The starting design is a 66-residue helical minibinder that sits across several helices and the neighbouring loops of the Streptomyces protein RacO.

Target sequence: MSEEITKVGNVSQQRYEQIVSELRQVVEQQTQGQFLIGDRALEIEPMREKGGSHAPAPGDELFTVRDSLFRLAEDIGLAYRTVESARWTASRWPKERRQSGVSFTVHKIFAAIADEGERFELITSPPPGKAKWTPDEANRRTGRQVVKPVSPQEKITAIHALARDEDVAAVVT

Starting binder: SADFYSYFYDFDDAVDWANRNKDRDPDVRQFYDRFQRAQKSGSYSAFEDAYDDFQDWFERNGYRFQ

All the structures and outcomes here are computed from predictions of the interface, and none is measured.

From the binder's first helix and the loop after it, Y5 rests on target F70 and Y80, Y9 lies against target E45, R66 and L69, and D10 forms a salt bridge with target R87. Binder F11, D12, Y44 and F47 gather around target W88, while binder Y51 and D52 engage target E84 and R81. Each trial is made on the best design so far, which I call the reference, and compared with it.

Trial 1 is S6D, at a first-helix serine that only grazes target L62. When it is introduced, predicted binding holds steady, and the reference stays. The aspartate forms a salt bridge with target R66, but the pose shifts and binder Y9 stops packing against that arginine, so gain and loss may cancel.

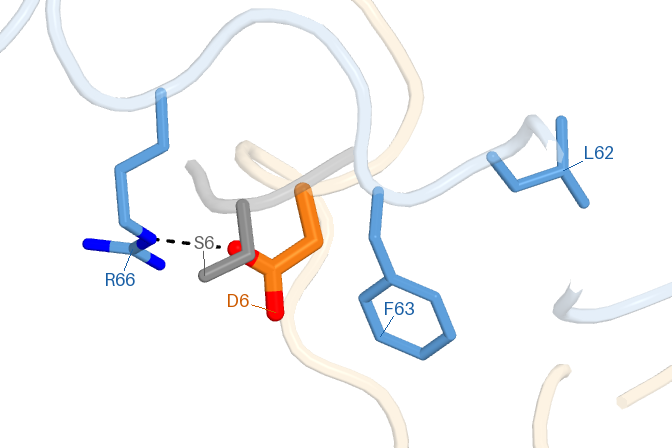
S6D, with the old side chain in gray, the new one in orange, and target L62, F63 and R66 in blue. Dashes in these pictures mark polar contacts in a single prediction; a bond that most other predictions lack is treated as absent in the text.

Trial 2 is D10E/A46L/E48A/D52N. Loop residue D10 touches target E84 and pairs with target R87. In the fourth helix, A46 has no stable contact, E48 brushes target R81 and D52 pairs with it. If you make these changes, predicted binding goes down sharply, and no reliable pose emerges. Disturbing the salt bridges to both arginines is a plausible cause, though no single change can be blamed.

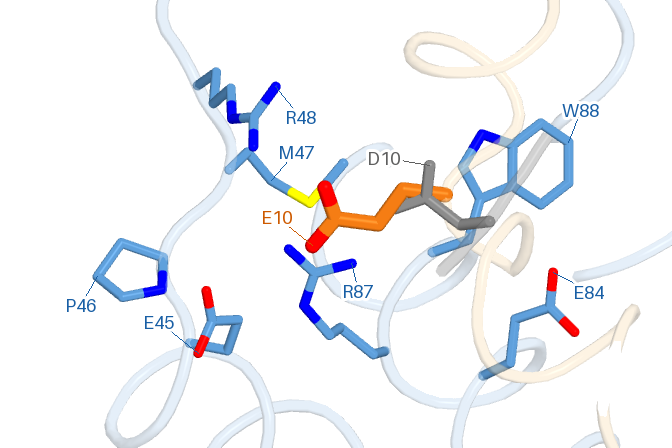
D10E laid onto the reference pose, near target E45, R48, E84, R87 and W88.

Trial 3 is Y9E/Q30R. Besides its packing, Y9 hydrogen-bonds to the backbone of target R66 and D67, while Q30, in the third helix, just reaches target Q153. Predicted binding under this pair is badly impaired, and the binder cannot be placed with confidence. I suspect the glutamate, which gives up ring packing and brings a negative charge near target E45, but Q30R may contribute.

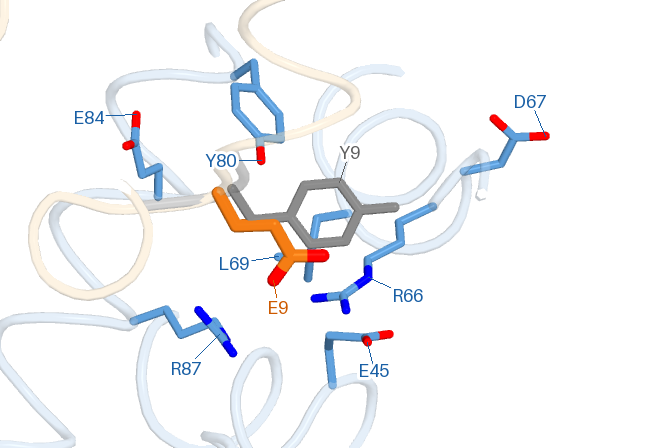
Y9E laid onto the reference pose, among target E45, R66, L69, Y80 and R87.

Trial 4 is Y9L, replacing the same tyrosine beside target E45, R66 and L69. With it, predicted binding improves, and this becomes the reference. The leucine packs against target V65, L69 and R87. The pose shifts, drawing binder F47 off target W88 and letting the backbone of binder Y7 hydrogen-bond to target R48 and G52. A compact hydrophobe apparently seats the loop better, even without the tyrosine's hydrogen bonds.

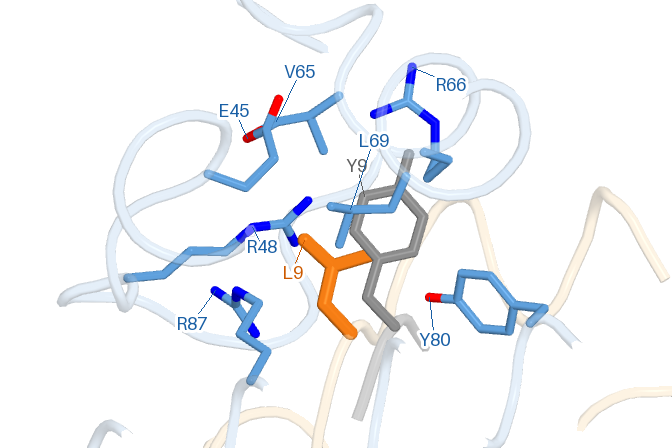
Y9L with target E45, V65, R66, L69 and R87.

Trial 5 is L9G/S41T/D56E/E59D. L9 sits against target V65, L69 and R87, S41 in the third helix skims target T142 and Q145, and the fourth-helix acids have no regular partner. Make these together and predicted binding falls a long way, leaving no dependable pose. Glycine removes the leucine's packing and loosens the loop, which is the likeliest explanation, although it is not tested alone.

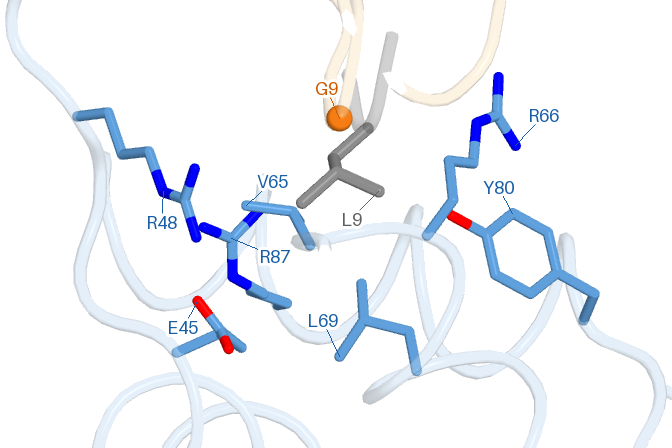
L9G with target E45, V65, L69 and R87.

Trial 6 is Q30D/S41R. Q30 has no lasting contact in this reference, and S41 lightly touches target T142 and Q145. Modelled binding is preserved, and the pair is not carried forward. Binder R41 lies along target Q145 and binder D30 grazes target Q153, while binder D12 and R34 pick up target M47 and E154, respectively. These added contacts seem to be worth little overall.

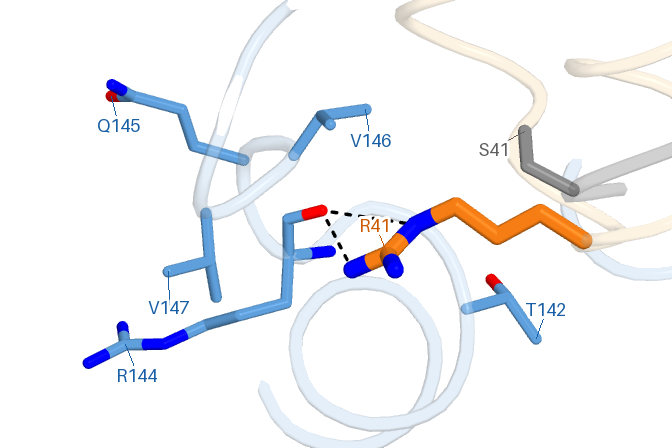
S41R beside target T142, R144, Q145, V146 and V147.

Trial 7 is Y5H/S6D/F47L/Q55H. Y5 rests on target F70 and Y80 and, like Q55 in the fourth helix, hydrogen-bonds to target R81. S6 brushes target S53, H54, F63 and R66, and F47 just reaches target A112. When these go in, predicted binding improves, and all four join the reference.

H5 keeps the aromatic packing and hydrogen-bonds to target Y80, D6 lies against target R66, and L47 meets target W88. H55 makes no stable contact, but binder E48 now forms a salt bridge with target R81. Any of these could help, though S6D alone made little difference in the starting design.

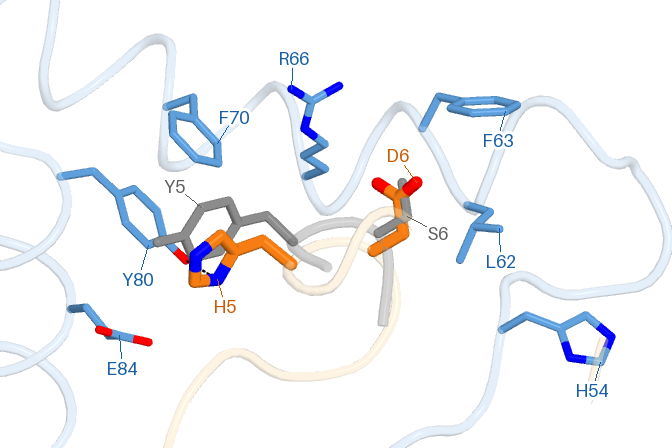
Y5H and S6D with target H54, F63, R66, F70 and Y80.

Trial 8 is D3H/D6E/Y7I/Y51L. D3 has no regular partner, D6 touches target R66, and Y7 holds the target loop at R48, G52 and H54. Y51 both packs against and hydrogen-bonds to target E84. If you make this set, predicted binding drops steeply and the pose becomes uncertain. Leucine cannot supply the hydrogen bond of Y51, which may matter, but the other changes cloud the picture.

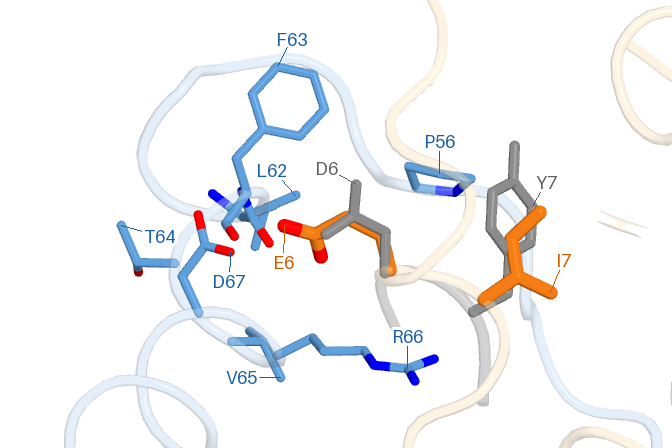
D6E and Y7I with target P56, L62, F63, R66 and D67.

Trial 9 is Y7I/R37E. Y7 bonds through its backbone to target R48 and G52, while R37 in the third helix has no persistent contact here. Computed binding is about the same, so the reference stands. Isoleucine keeps those bonds and the packing against target G52 and H54, suggesting that the ring is dispensable. Binder H5 loses its bond to target Y80 and binder L9 leaves target L69, with no clear net cost.

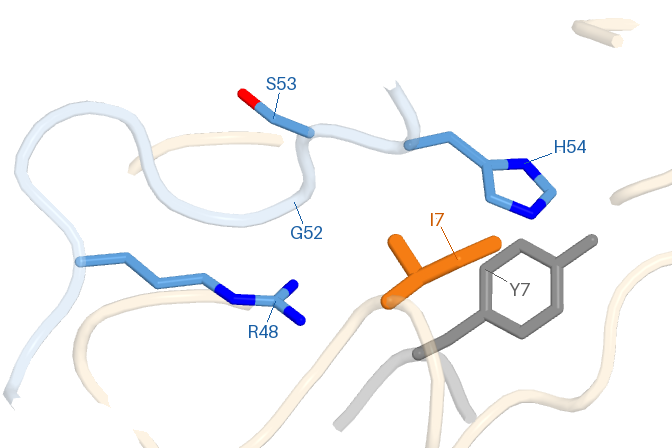
Y7I against target R48, G52, S53 and H54.

Trial 10 is D23G/Q30D. D23, in the second helix, has no stable target contact, and Q30 now grazes target S151. When both are introduced, predicted binding improves, giving a new reference. G23 has no partner either, and D30 only skims target S151 and E154, so the contacts don't explain the gain. Q30D was also in the neutral trial 6, but on a different background, so neither change is isolated.

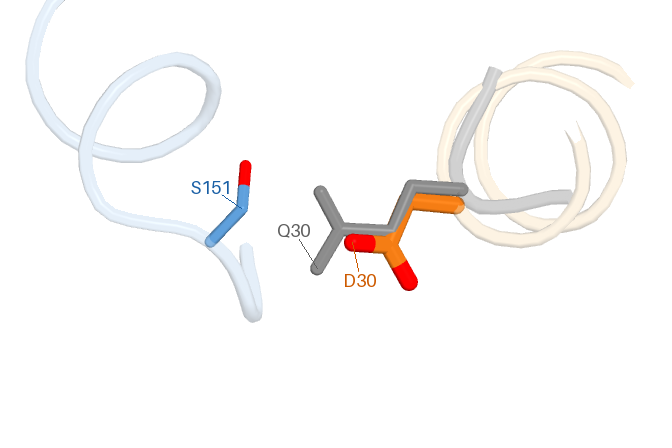
Q30D near target S151.

Trial 11 is W57Y, at a fourth-helix position with no consistent target contact. Make this change and predicted binding goes down heavily. The tyrosine finds no target partner either, so the interface offers no explanation. The larger tryptophan may support the binder's own fold.

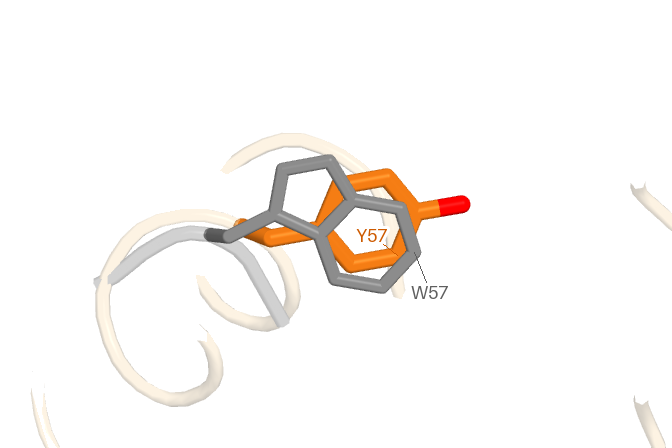
W57Y, with no target residue close enough to draw.

Trial 12 is Y7F/R34N/R37I/G42L. Y7 holds target R48 and G52. In the third helix, R34 now lies against target E154 and T157, and R37 touches target V147 and pairs with target E154. Loop residue G42 brushes target I109, A112, I113 and T142. Predicted binding is severely impaired, with no trustworthy pose. Removing positive charge near target E154 could be responsible, as could crowding at the former glycine or the change at position 7.

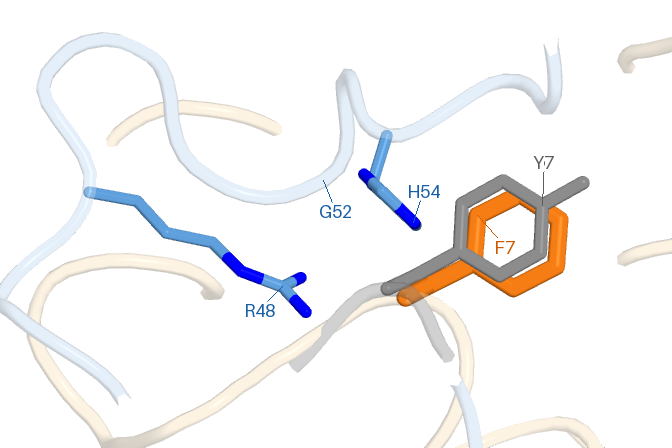
Y7F laid onto the reference pose, beside target R48, G52 and H54.

Trial 13 is H5Y, restoring the original residue where histidine packs against target F70 and Y80 and hydrogen-bonds to the latter. When it goes in, predicted binding declines. The tyrosine keeps only its packing against target Y80. This single change suggests that the smaller, polar histidine ring fits better in this background.

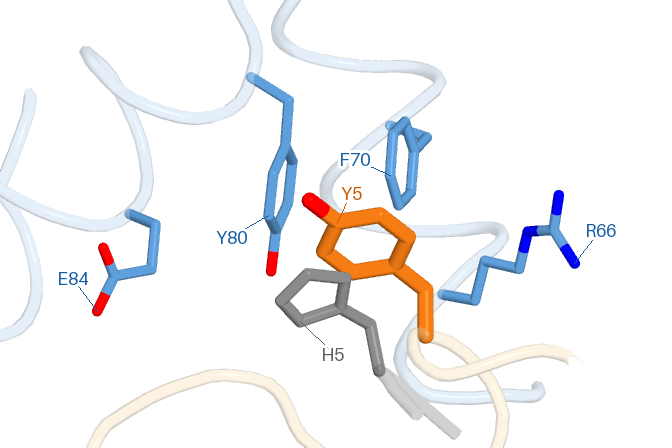
H5Y with target R66, F70, Y80 and E84.

Trial 14 is A2V/H5Y, replacing the same histidine at target F70 and Y80 along with an alanine near the N-terminus that has no regular contact. If you make both, predicted binding goes far down. Y5 touches both target rings without the hydrogen bond, and binder Y51 loses its packing against target E84. V2 finds no partner, so any added cost from it is probably indirect.

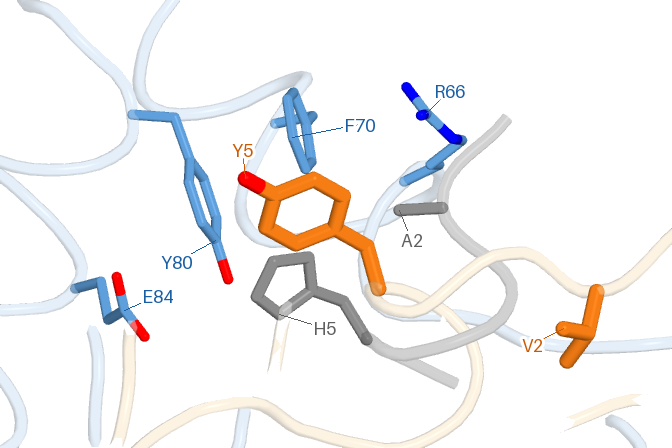
H5Y and A2V with target R66, F70, Y80 and E84.

Trial 15 is Y7F/Y44F. Y7 sits at target R48 and G52, and Y44, in the fourth helix, nestles among target W88, K108, I109 and A112. Predicted binding under this pair is greatly impaired. Both phenylalanines keep the tyrosines' contacts, which leaves the drop unexplained. At least one hydroxyl seems to matter, and since position 7 tolerated isoleucine earlier, I tentatively suspect that of Y44.

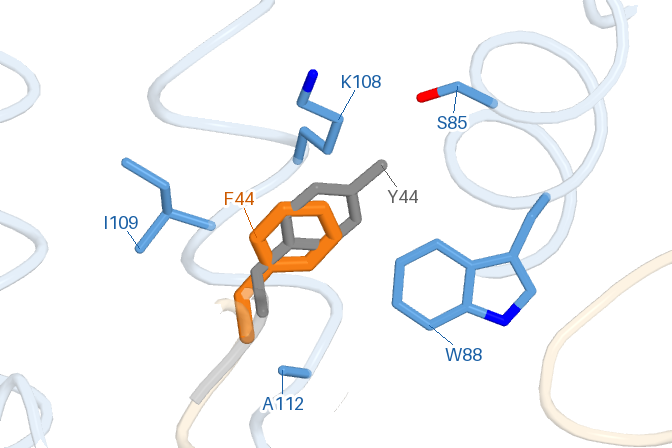
Y44F among target S85, W88, K108, I109 and A112.

Trial 16 is R34Y, at the arginine lying against target E154 and T157. When it is introduced, predicted binding declines sharply. The tyrosine contacts target P149 instead. Binder D12 gains a hydrogen bond to target W88, but binder L9, F11 and Y51 lose packing against target L69, W88 and E84, respectively. A flexible, positive side chain near target E154 may help keep the whole binder seated.

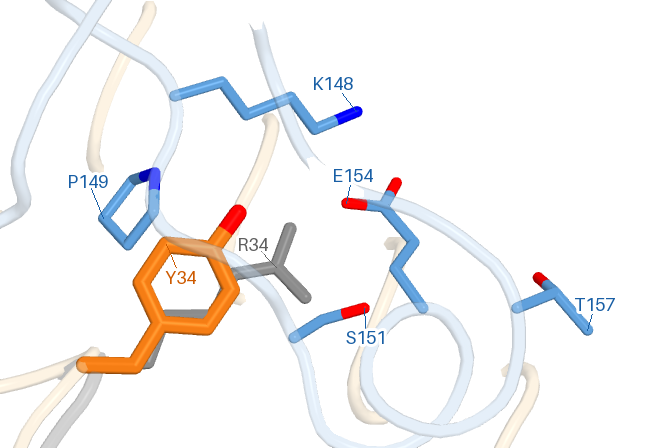
R34Y with target K148, P149, S151, E154 and T157.

The best design overall is the one from trial 10, which carries Y5H/S6D/Y9L/D23G/Q30D/F47L/Q55H. It is predicted to bind far better than the start, and its interface is modelled with confidence.

Final binder: SADFHDYFLDFDDAVDWANRNKGRDPDVRDFYDRFQRAQKSGSYSALEDAYDDFHDWFERNGYRFQ

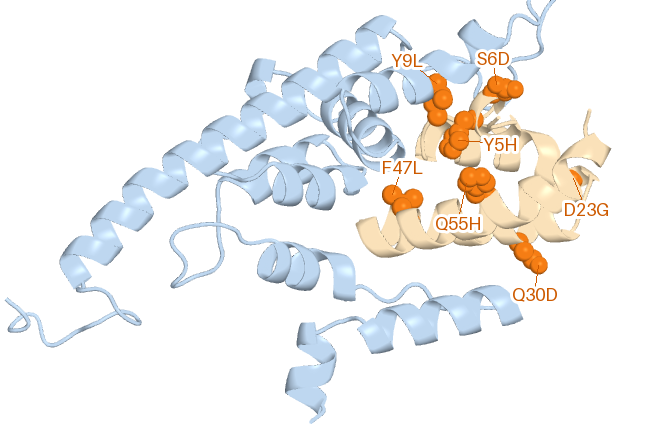
The whole final complex, with the target in pale blue, the binder in pale orange and the side chains that differ from the start as orange spheres.

For this target, the predictions favor a compact hydrophobe at binder position 9, against target L69 and R87, and histidine over tyrosine at position 5, against target F70 and Y80. They also favor arginine over tyrosine at position 34, by target E154, and tryptophan at position 57, despite its lack of target contacts. Single changes support each of these.

The rest comes from the modelled contacts and grouped changes, so it is less certain. The favored design covers target W88 and A112 with binder F11, Y44 and L47, and holds the target loop at R48 and G52 through the backbone of position 7. It meets target R66, R87 and R81 with acids at binder positions 6, 10, 48 and 52, target E84 with binder Y51, and target E154 with binder R37. The predictions argue against glutamate or glycine at position 9, against stripping out those charged partners, and against assuming that one aromatic ring can stand in for another.